Side Chains at the Interface of a Minibinder and a MerR-Type Domain

An arginine stood at the heart of this site, on a helix of the target, an HTH merR-type domain-containing protein from Bacillota. More basic residues lay to one side of it, and tyrosines and aliphatic side chains to the other. A 71-residue minibinder met this surface with two helices and the acidic loop between them. All the complexes were modeled, and the binding outcomes were predicted from them rather than measured.

The target sequence: MRNMDELKIDDVAKQSGLTKRTIRYYEQIGLLPSPPRSKGGIRLYSQQHVEFLKKITNAKEVLGFTLQELQHFISLSNTLEQQRVKYRQVKGTSEQKDKAEDLIQALTDLLNTVDAQLLLIEQKKEKILKVESELMDLKNRAEKAIERLEKEK

The starting binder: SIRAAMRELARKGAKSKNPAVRATVARHYEAVMRLLNDDDDDGDDDDENDEEFEALVRELISIYSKIIAAE

A model of the two together, with the target as the first chain:
């Protein structure tokens, strides 16, 4: 993966399939990490930004996640990272125990959210399998009808 | 229009009993209006008639209208 790609917003829009306004909106509401800027103030995106935008799109369109659910997940991930950094800074000091408790709490909050999302995904899988079964049956019946009609002509 | 719908949401959000809802709706209102007014200096001319963005804004309005109504 090339972390050093310097993509402009037009390139990101083309590669992600999203409009430029949507990409800027995702940045402004905290779903997409802010890219660094050039000396001229132009946003410089990486291939990682493109892949993250595709994940957001899949989560919304395929799995039915709302913007609010995605914002909550990102917030928990950011809190966890902040707590990891704080814990690493105080490891081996008198503050280690308190910061470990903070880190455990952040991990617990994330796990509760992940578990809820996995349950929802499992429920969606069951609905998808039911629709798949119905389409397979329709396909089979249509194929038999075509075969019969071709023999009768 | 999407602008009128956002102004109505901002008005209702400002009266929400929940301080987090008031702050969040205000932040979204500011973000959406900035983007509709094309205030960003990245400067390209092809985001007119952005149905994708408008659909996301309508989703936002729907979510927060329901949250406020449930108070």
């Amino acid at each position: 993966m090339r972390n050093m790609d310097e993509l402009k917003i037009d390139d990101v829009a083309k590669q992600s399939g999203l409009t430029k306004r949507t990409i800027r909106y995702y940045e402004q509401i905290g779903l997409l990490p802010s890219p660094p800027r050039s000396k001229g103030g132009i946003r410089l995106y990486s291939q990682q930004h493109v892949e993250f935008l595709k994940k957001i799109t899949n989560a919304k369109e395929v799995l039915g996640f709302t913007l609010q659910e995605l914002q909550h997940f990102i917030s928990l991930s950011n809190t966890l990272e902040q707590q990891r950094v704080k814990y690493r800074q105080v490891k081996g000091t008198s503050e280690q125990k308190d910061k470990a408790e903070d880190l455990i709490q952040a991990l617990t909050d994330l796990l509760n959210t992940v578990d809820a999302q996995l349950l929802l995904i499992e429920q969606k899988k069951e609905k998808i399998l039911k629709v798949e079964s119905e389409l397979m049956d329709l396909k089979n019946r249509a194929e038999k009808a075509i075969e019969r009609l071709e023999k009768e002509k | 229009s999407i602008r009128a719908a956002m102004r109505e949401l901002a008005r209702k959000g400002a009266k929400s009993k929940n301080p987090a809802v008031r702050a969040t709706v205000a932040r979204h209102y500011e973000a959406v209006m900035r983007l509709l007014n094309d205030d960003d200096d990245d400067g390209d001319d092809d985001d007119e008639n952005d149905e994708e963005f408008e659909a996301l804004v309508r989703e936002l309005i729907s979510i927060y209208s329901k949250i406020i109504a449930a108070e």

That arginine, the target's R21, touched the binder's L35 in helix 2, D38 in the loop and F53 in helix 3. Both L35 and F53 also lay against the target's Y25, as did the binder's L56. Each candidate carried substitutions in the binder and was compared with the current lead, initially the starting design.

The first candidate, L35->F + D40->G, was predicted to diminish binding sharply. L35 had nestled among the target's R21, R24, Y25 and Q28, while D40 had formed a salt bridge with the target's R43. No reliable complex emerged, so new contacts could not be read. The ring may have been too bulky, or the lost charge costly.

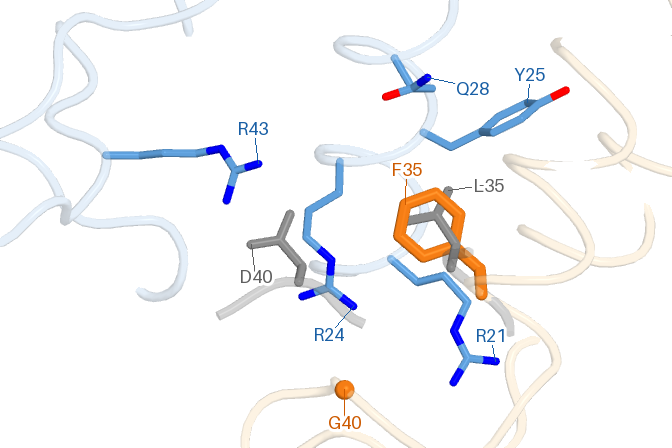
L35->F + D40->G beside the target's R21, R24, Y25, Q28 and R43, with old side chains gray, new ones orange and target residues blue. Throughout, dashed lines are the polar contacts of just the one model drawn; the discussion ignores those that don't recur across predictions.

A31->I was predicted to boost binding. In helix 2, alanine had reached only the target's Q28, whereas isoleucine reached Y25 too. The binder's R27 gained a hydrogen bond to the Q28 backbone, although its V32 left Y25 and its L35 left Q28. The larger hydrophobic side chain probably covered this part of the target helix better. This became the current lead.

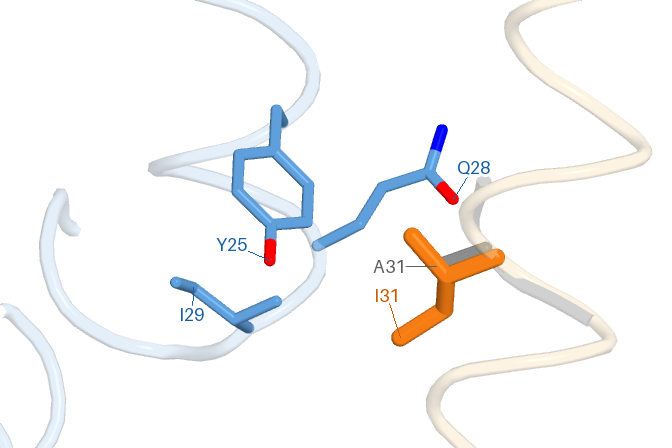
A31->I with the target's Y25, Q28 and I29.

With R27->L + F53->N, predicted binding diminished greatly. R27 had supplied that hydrogen bond to the target's Q28, and F53 had rested against the target's R21 and Y25. The candidate could not be placed with confidence. A leucine side chain cannot donate a hydrogen bond, and asparagine lacks a broad nonpolar face, so either loss could have mattered.

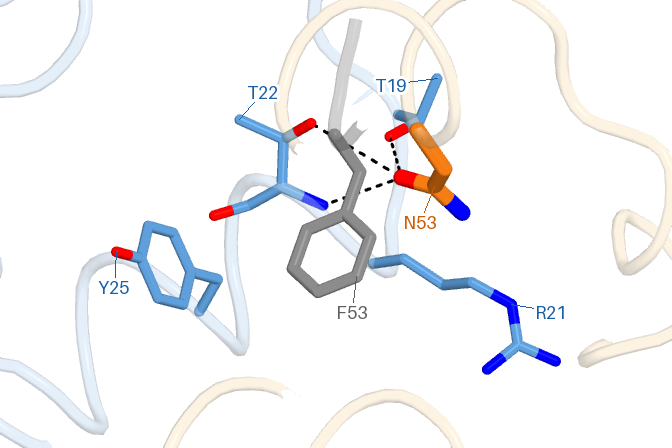
F53->N with the target's T19, R21, T22 and Y25.

L35->I left predicted binding about the same. Isoleucine kept the packing against the target's R21, R24 and Y25, and the backbone hydrogen bond to R21 passed to the binder's neighboring L36. The position apparently accepted a differently branched side chain of equal size. The current lead kept its leucine.

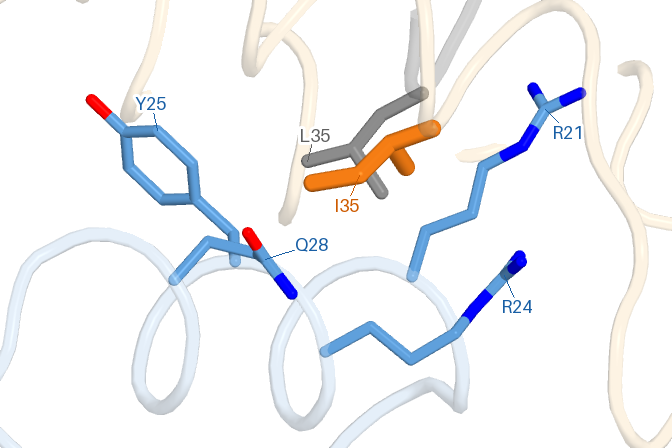
L35->I among the target's R21, R24, Y25 and Q28.

The pair D50->T + E52->W was predicted to diminish binding severely. In the loop, D50 had hydrogen-bonded to the target's T19 and paired with its R21. In helix 3, E52 had lain against the target's L18 and hydrogen-bonded to T19 and T22. No trustworthy arrangement remained. Tryptophan plausibly fitted this polar niche poorly, but the salt bridge was removed at the same time.

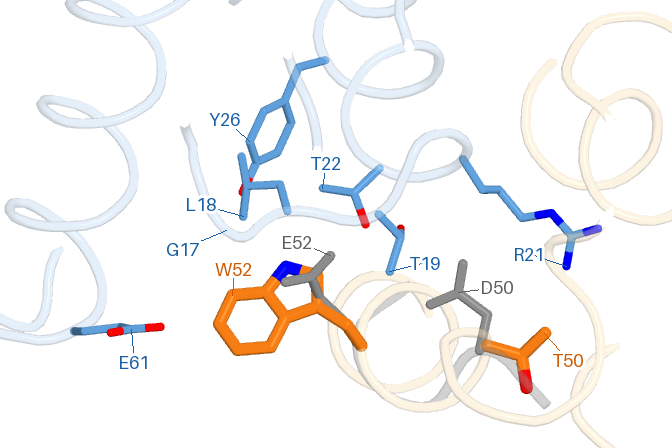
D50->T + E52->W near the target's G17, L18, T19, R21 and T22.

H28->Y + F53->M greatly diminished predicted binding as well. H28, in helix 2, had touched the target's I29, and F53 had covered the target's R21 and Y25. Without a dependable complex, the cause stayed open: tyrosine may have crowded its surroundings, or flexible methionine may have been a poor replacement for a flat ring.

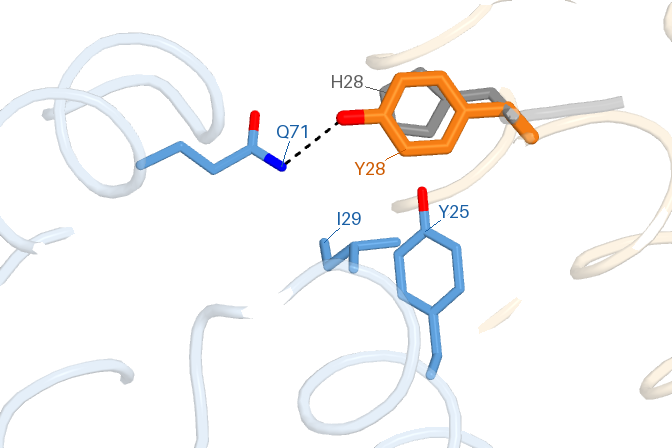
H28->Y with the target's Y25, I29 and Q71.

Next came I31->Q + D42->I, which was predicted to diminish binding. Glutamine hydrogen-bonded to the backbone of the target's Q28 but gave up Y25, and the binder's R27 and H28 lost their hold on the target's Q28 and I29. In the loop, D42 had only grazed the target's I9, while its replacement lay against the target's K20, R21 and R24. The added loop contacts seemingly did not make up for weaker packing along helix 2 or the missing charge.

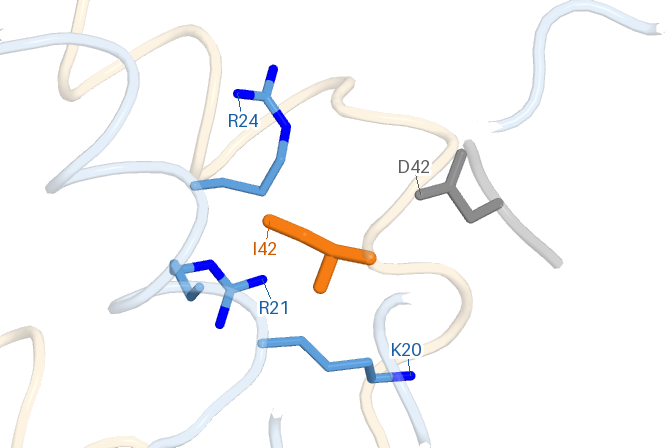
D42->I near the target's K20, R21 and R24, with the old binder laid onto the new pose.

For D50->S + L56->F, the prediction was sharply diminished binding. L56, in helix 3, had been surrounded by the target's T22, Y25, Y26, K60 and L67, a hollow perhaps too tight for phenylalanine. Serine, meanwhile, could not reproduce the salt bridge from D50 to the target's R21. The modeling gave no credible placement to distinguish these explanations.

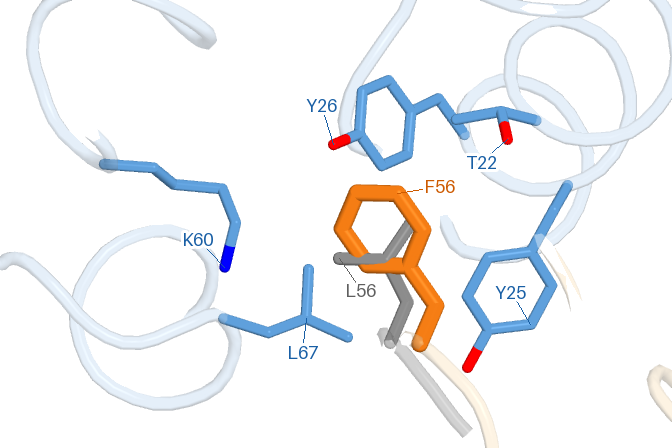
L56->F among the target's T22, Y25, Y26, K60 and L67.

L35->V + D44->F made little difference to predicted binding. Valine still touched the target's R21 and Y25, and its backbone hydrogen-bonded to R24. In the loop, phenylalanine stayed against the target's K20 without the salt bridge that D44 had made. A smaller aliphatic residue at 35 thus seemed tolerable, at least in this pairing. Neither substitution was carried forward.

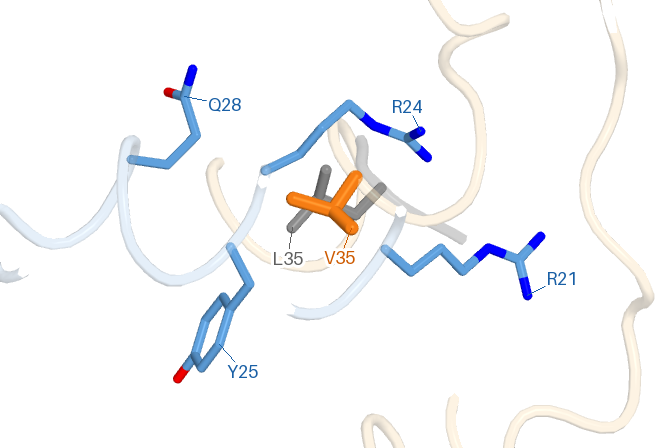
L35->V with the target's R21, R24, Y25 and Q28.

On its own, L9->V was predicted to diminish binding. Neither residue at this helix 1 position made lasting contact with the target, so the interface did not explain the result. Valine is smaller and less suited to helices than leucine, and it may have unsettled the binder's own fold.

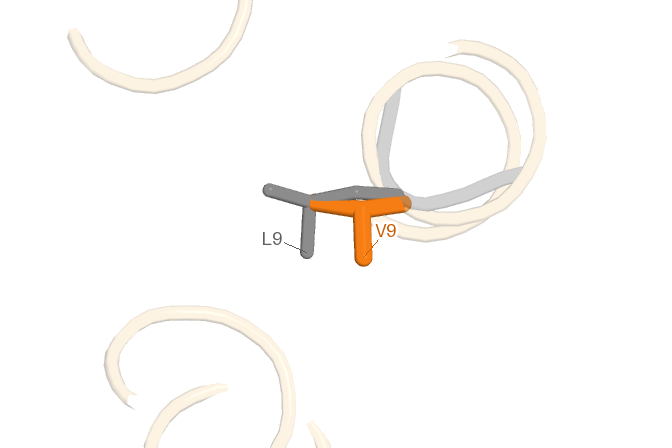
L9->V, with no target residue close enough to be drawn.

Together, I31->T + L35->S + D41->G diminished predicted binding. Threonine still met the target's Y25 and Q28, but serine kept only the backbone hydrogen bond to the target's R21, losing all of leucine's packing. D41 had merely brushed the target's R24, and glycine made no steady contact. The binder's L56 also slipped off Y25, and its H28 off the target's I29. Reduced nonpolar surface on helix 2 was a likely cause, though no substitution was isolated.

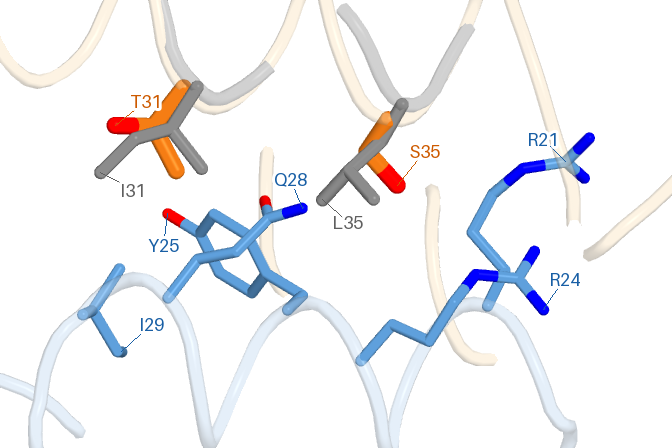
I31->T + L35->S beside the target's R21, R24, Y25, Q28 and I29.

D42->V + D50->H + L56->W was expected to diminish binding by a wide margin. D42 had hardly touched the target, but D50 had held the target's T19 and R21, and L56 had filled the hollow by its Y25 and Y26. No convincing complex formed in the model. Crowding by tryptophan and the removal of acidic groups near a basic surface were both reasonable suspects.

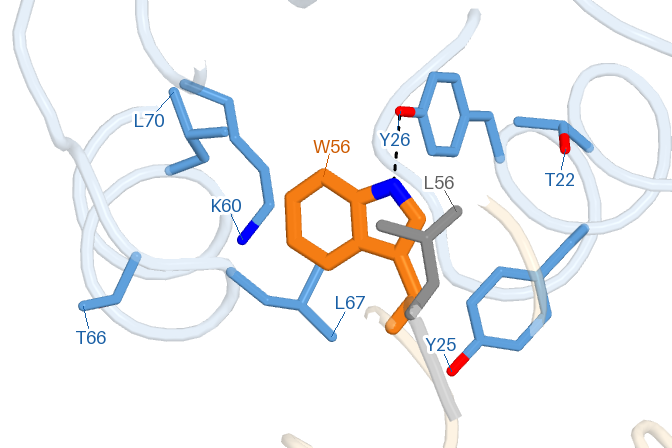
L56->W among the target's T22, Y25, Y26, K60 and L67.

Predicted binding was also heavily diminished by L56->M + Y64->S. Unlike L56, Y64 had made no persistent target contact, though it may have supported the binder's fold from its place in helix 3. The candidate's placement was uncertain. Since methionine is close to leucine in size, any penalty at 56 would more likely have reflected shape than bulk alone.

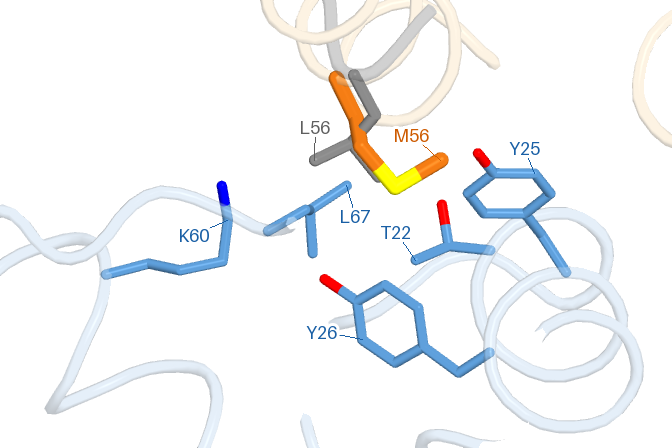
L56->M with the target's T22, Y25, Y26, K60 and L67.

The candidate D45->H + F53->K was predicted to diminish binding drastically. D45, in the loop, had only skimmed the target's K20, whereas F53 had pressed against its R21 and Y25. New contacts could not be assigned, but lysine would have traded an aromatic face for a positive charge beside an arginine. Every replacement of F53 had fared similarly, suggesting a need for the ring, though each came with another substitution.

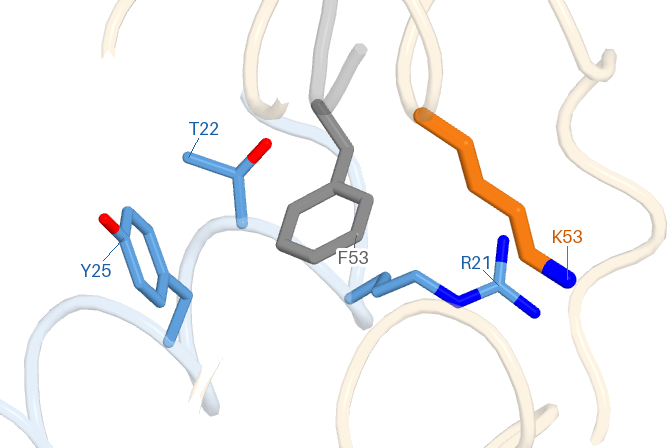
F53->K near the target's R21, T22 and Y25, with the variant laid onto the earlier design's pose.

N49->D + E52->Q was predicted to boost binding. Glutamine preserved the packing against the target's L18, T19 and T22 and the hydrogen bonds to T22 and the T19 backbone. It exchanged a bond to the T19 side chain for one to the backbone of the target's G17, plausibly because an amide can donate to a carbonyl where a carboxylate cannot. Loop position 49 had no stable contact before or after, yet its new charge could have helped at a distance. Both substitutions joined I31 in the current lead.

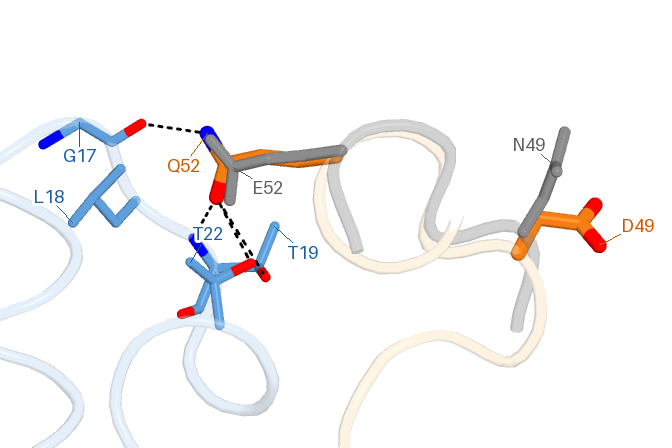
N49->D + E52->Q with the target's G17, L18, T19 and T22.

With D39->E + I63->N, the prediction was again a boost to binding. D39 had no regular partner, and the longer glutamate just reached the target's R24. In helix 3, asparagine lay against the target's Q68, as isoleucine had. A polar residue may have suited that glutamine better, but such small contact changes explained little. The current lead took on both.

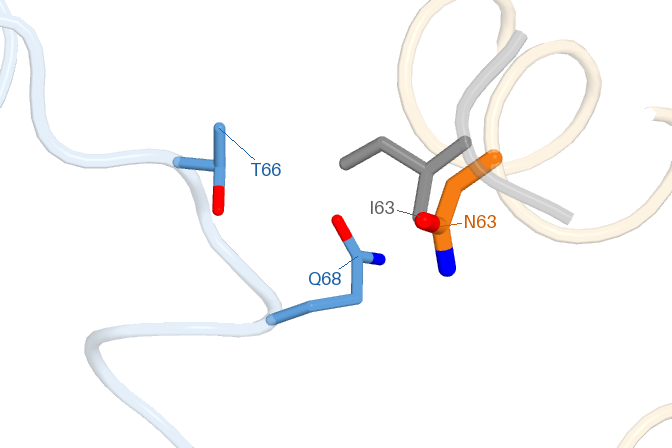
I63->N beside the target's T66 and Q68.

D46->E + L60->F + N63->T boosted predicted binding. Loop position 46 remained without a steady partner. In helix 3, L60 had grazed the target's Y25 and Q68, while phenylalanine grazed only Y25, and threonine touched Q68 more lightly than asparagine had. Elsewhere, the binder's H28 gained packing and a hydrogen bond with Y25, and its D44 formed a salt bridge with the target's K20, while its I31 left Y25 and its L56 left the target's T22. The benefit may therefore have been indirect. All three substitutions were kept.

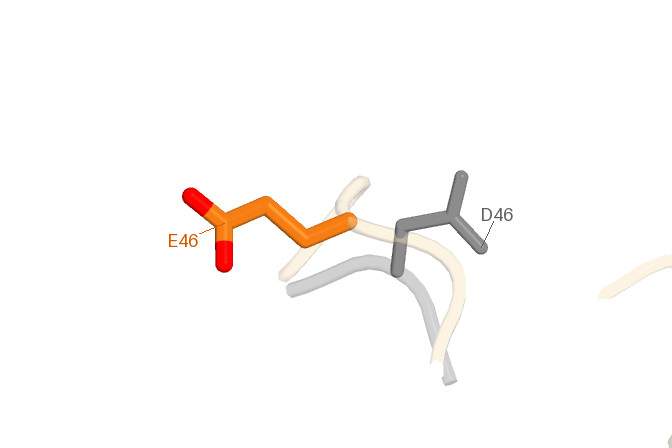
D46->E, with no target residue near enough to be drawn.

That candidate was the best of the series, predicted to bind far better than the start. It differed from the start by A31->I + D39->E + D46->E + N49->D + E52->Q + L60->F + I63->T.

Its sequence: SIRAAMRELARKGAKSKNPAVRATVARHYEIVMRLLNDEDDDGDDEDEDDEQFEALVREFISTYSKIIAAE

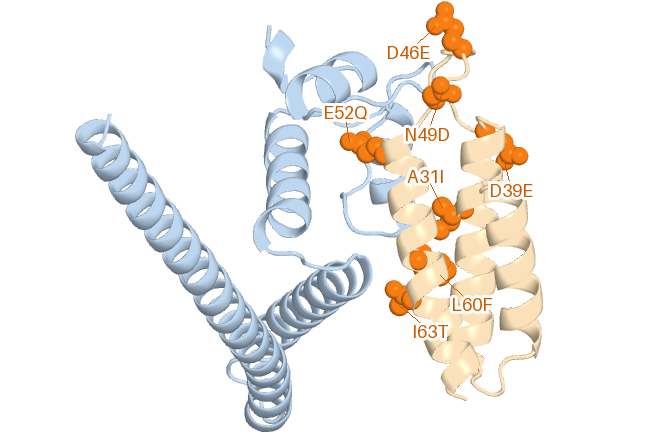
The whole final complex, with the target pale blue, the binder pale orange and side chains that differ from the start as orange spheres.

What the predictions favored for this target was a nonpolar center around its Y25 and R21, bordered by polar contacts. On binder helix 2, that meant isoleucine over alanine at 31 and an aliphatic residue at 35, where leucine, isoleucine and valine all served, with H28 hydrogen-bonding to the target's Y25. On helix 3, it meant keeping phenylalanine at 53 and leucine at 56, although both lessons came from combined substitutions. The best design also used glutamine at 52 to reach the target's backbone at G17 and T19, and retained E59 opposite the target's K60.

Between the helices, the predictions favored an acidic loop, with the binder's D38, D40, D42, D44 and D50 facing the target's K20, R21, R24, R37 and R43. They disfavored candidates with aromatic bulk at binder positions 35, 52 or 56, polar residues at 31 or 35, or replacements of D50, F53 or L56. Even away from the interface, they favored leaving the binder's L9 in place.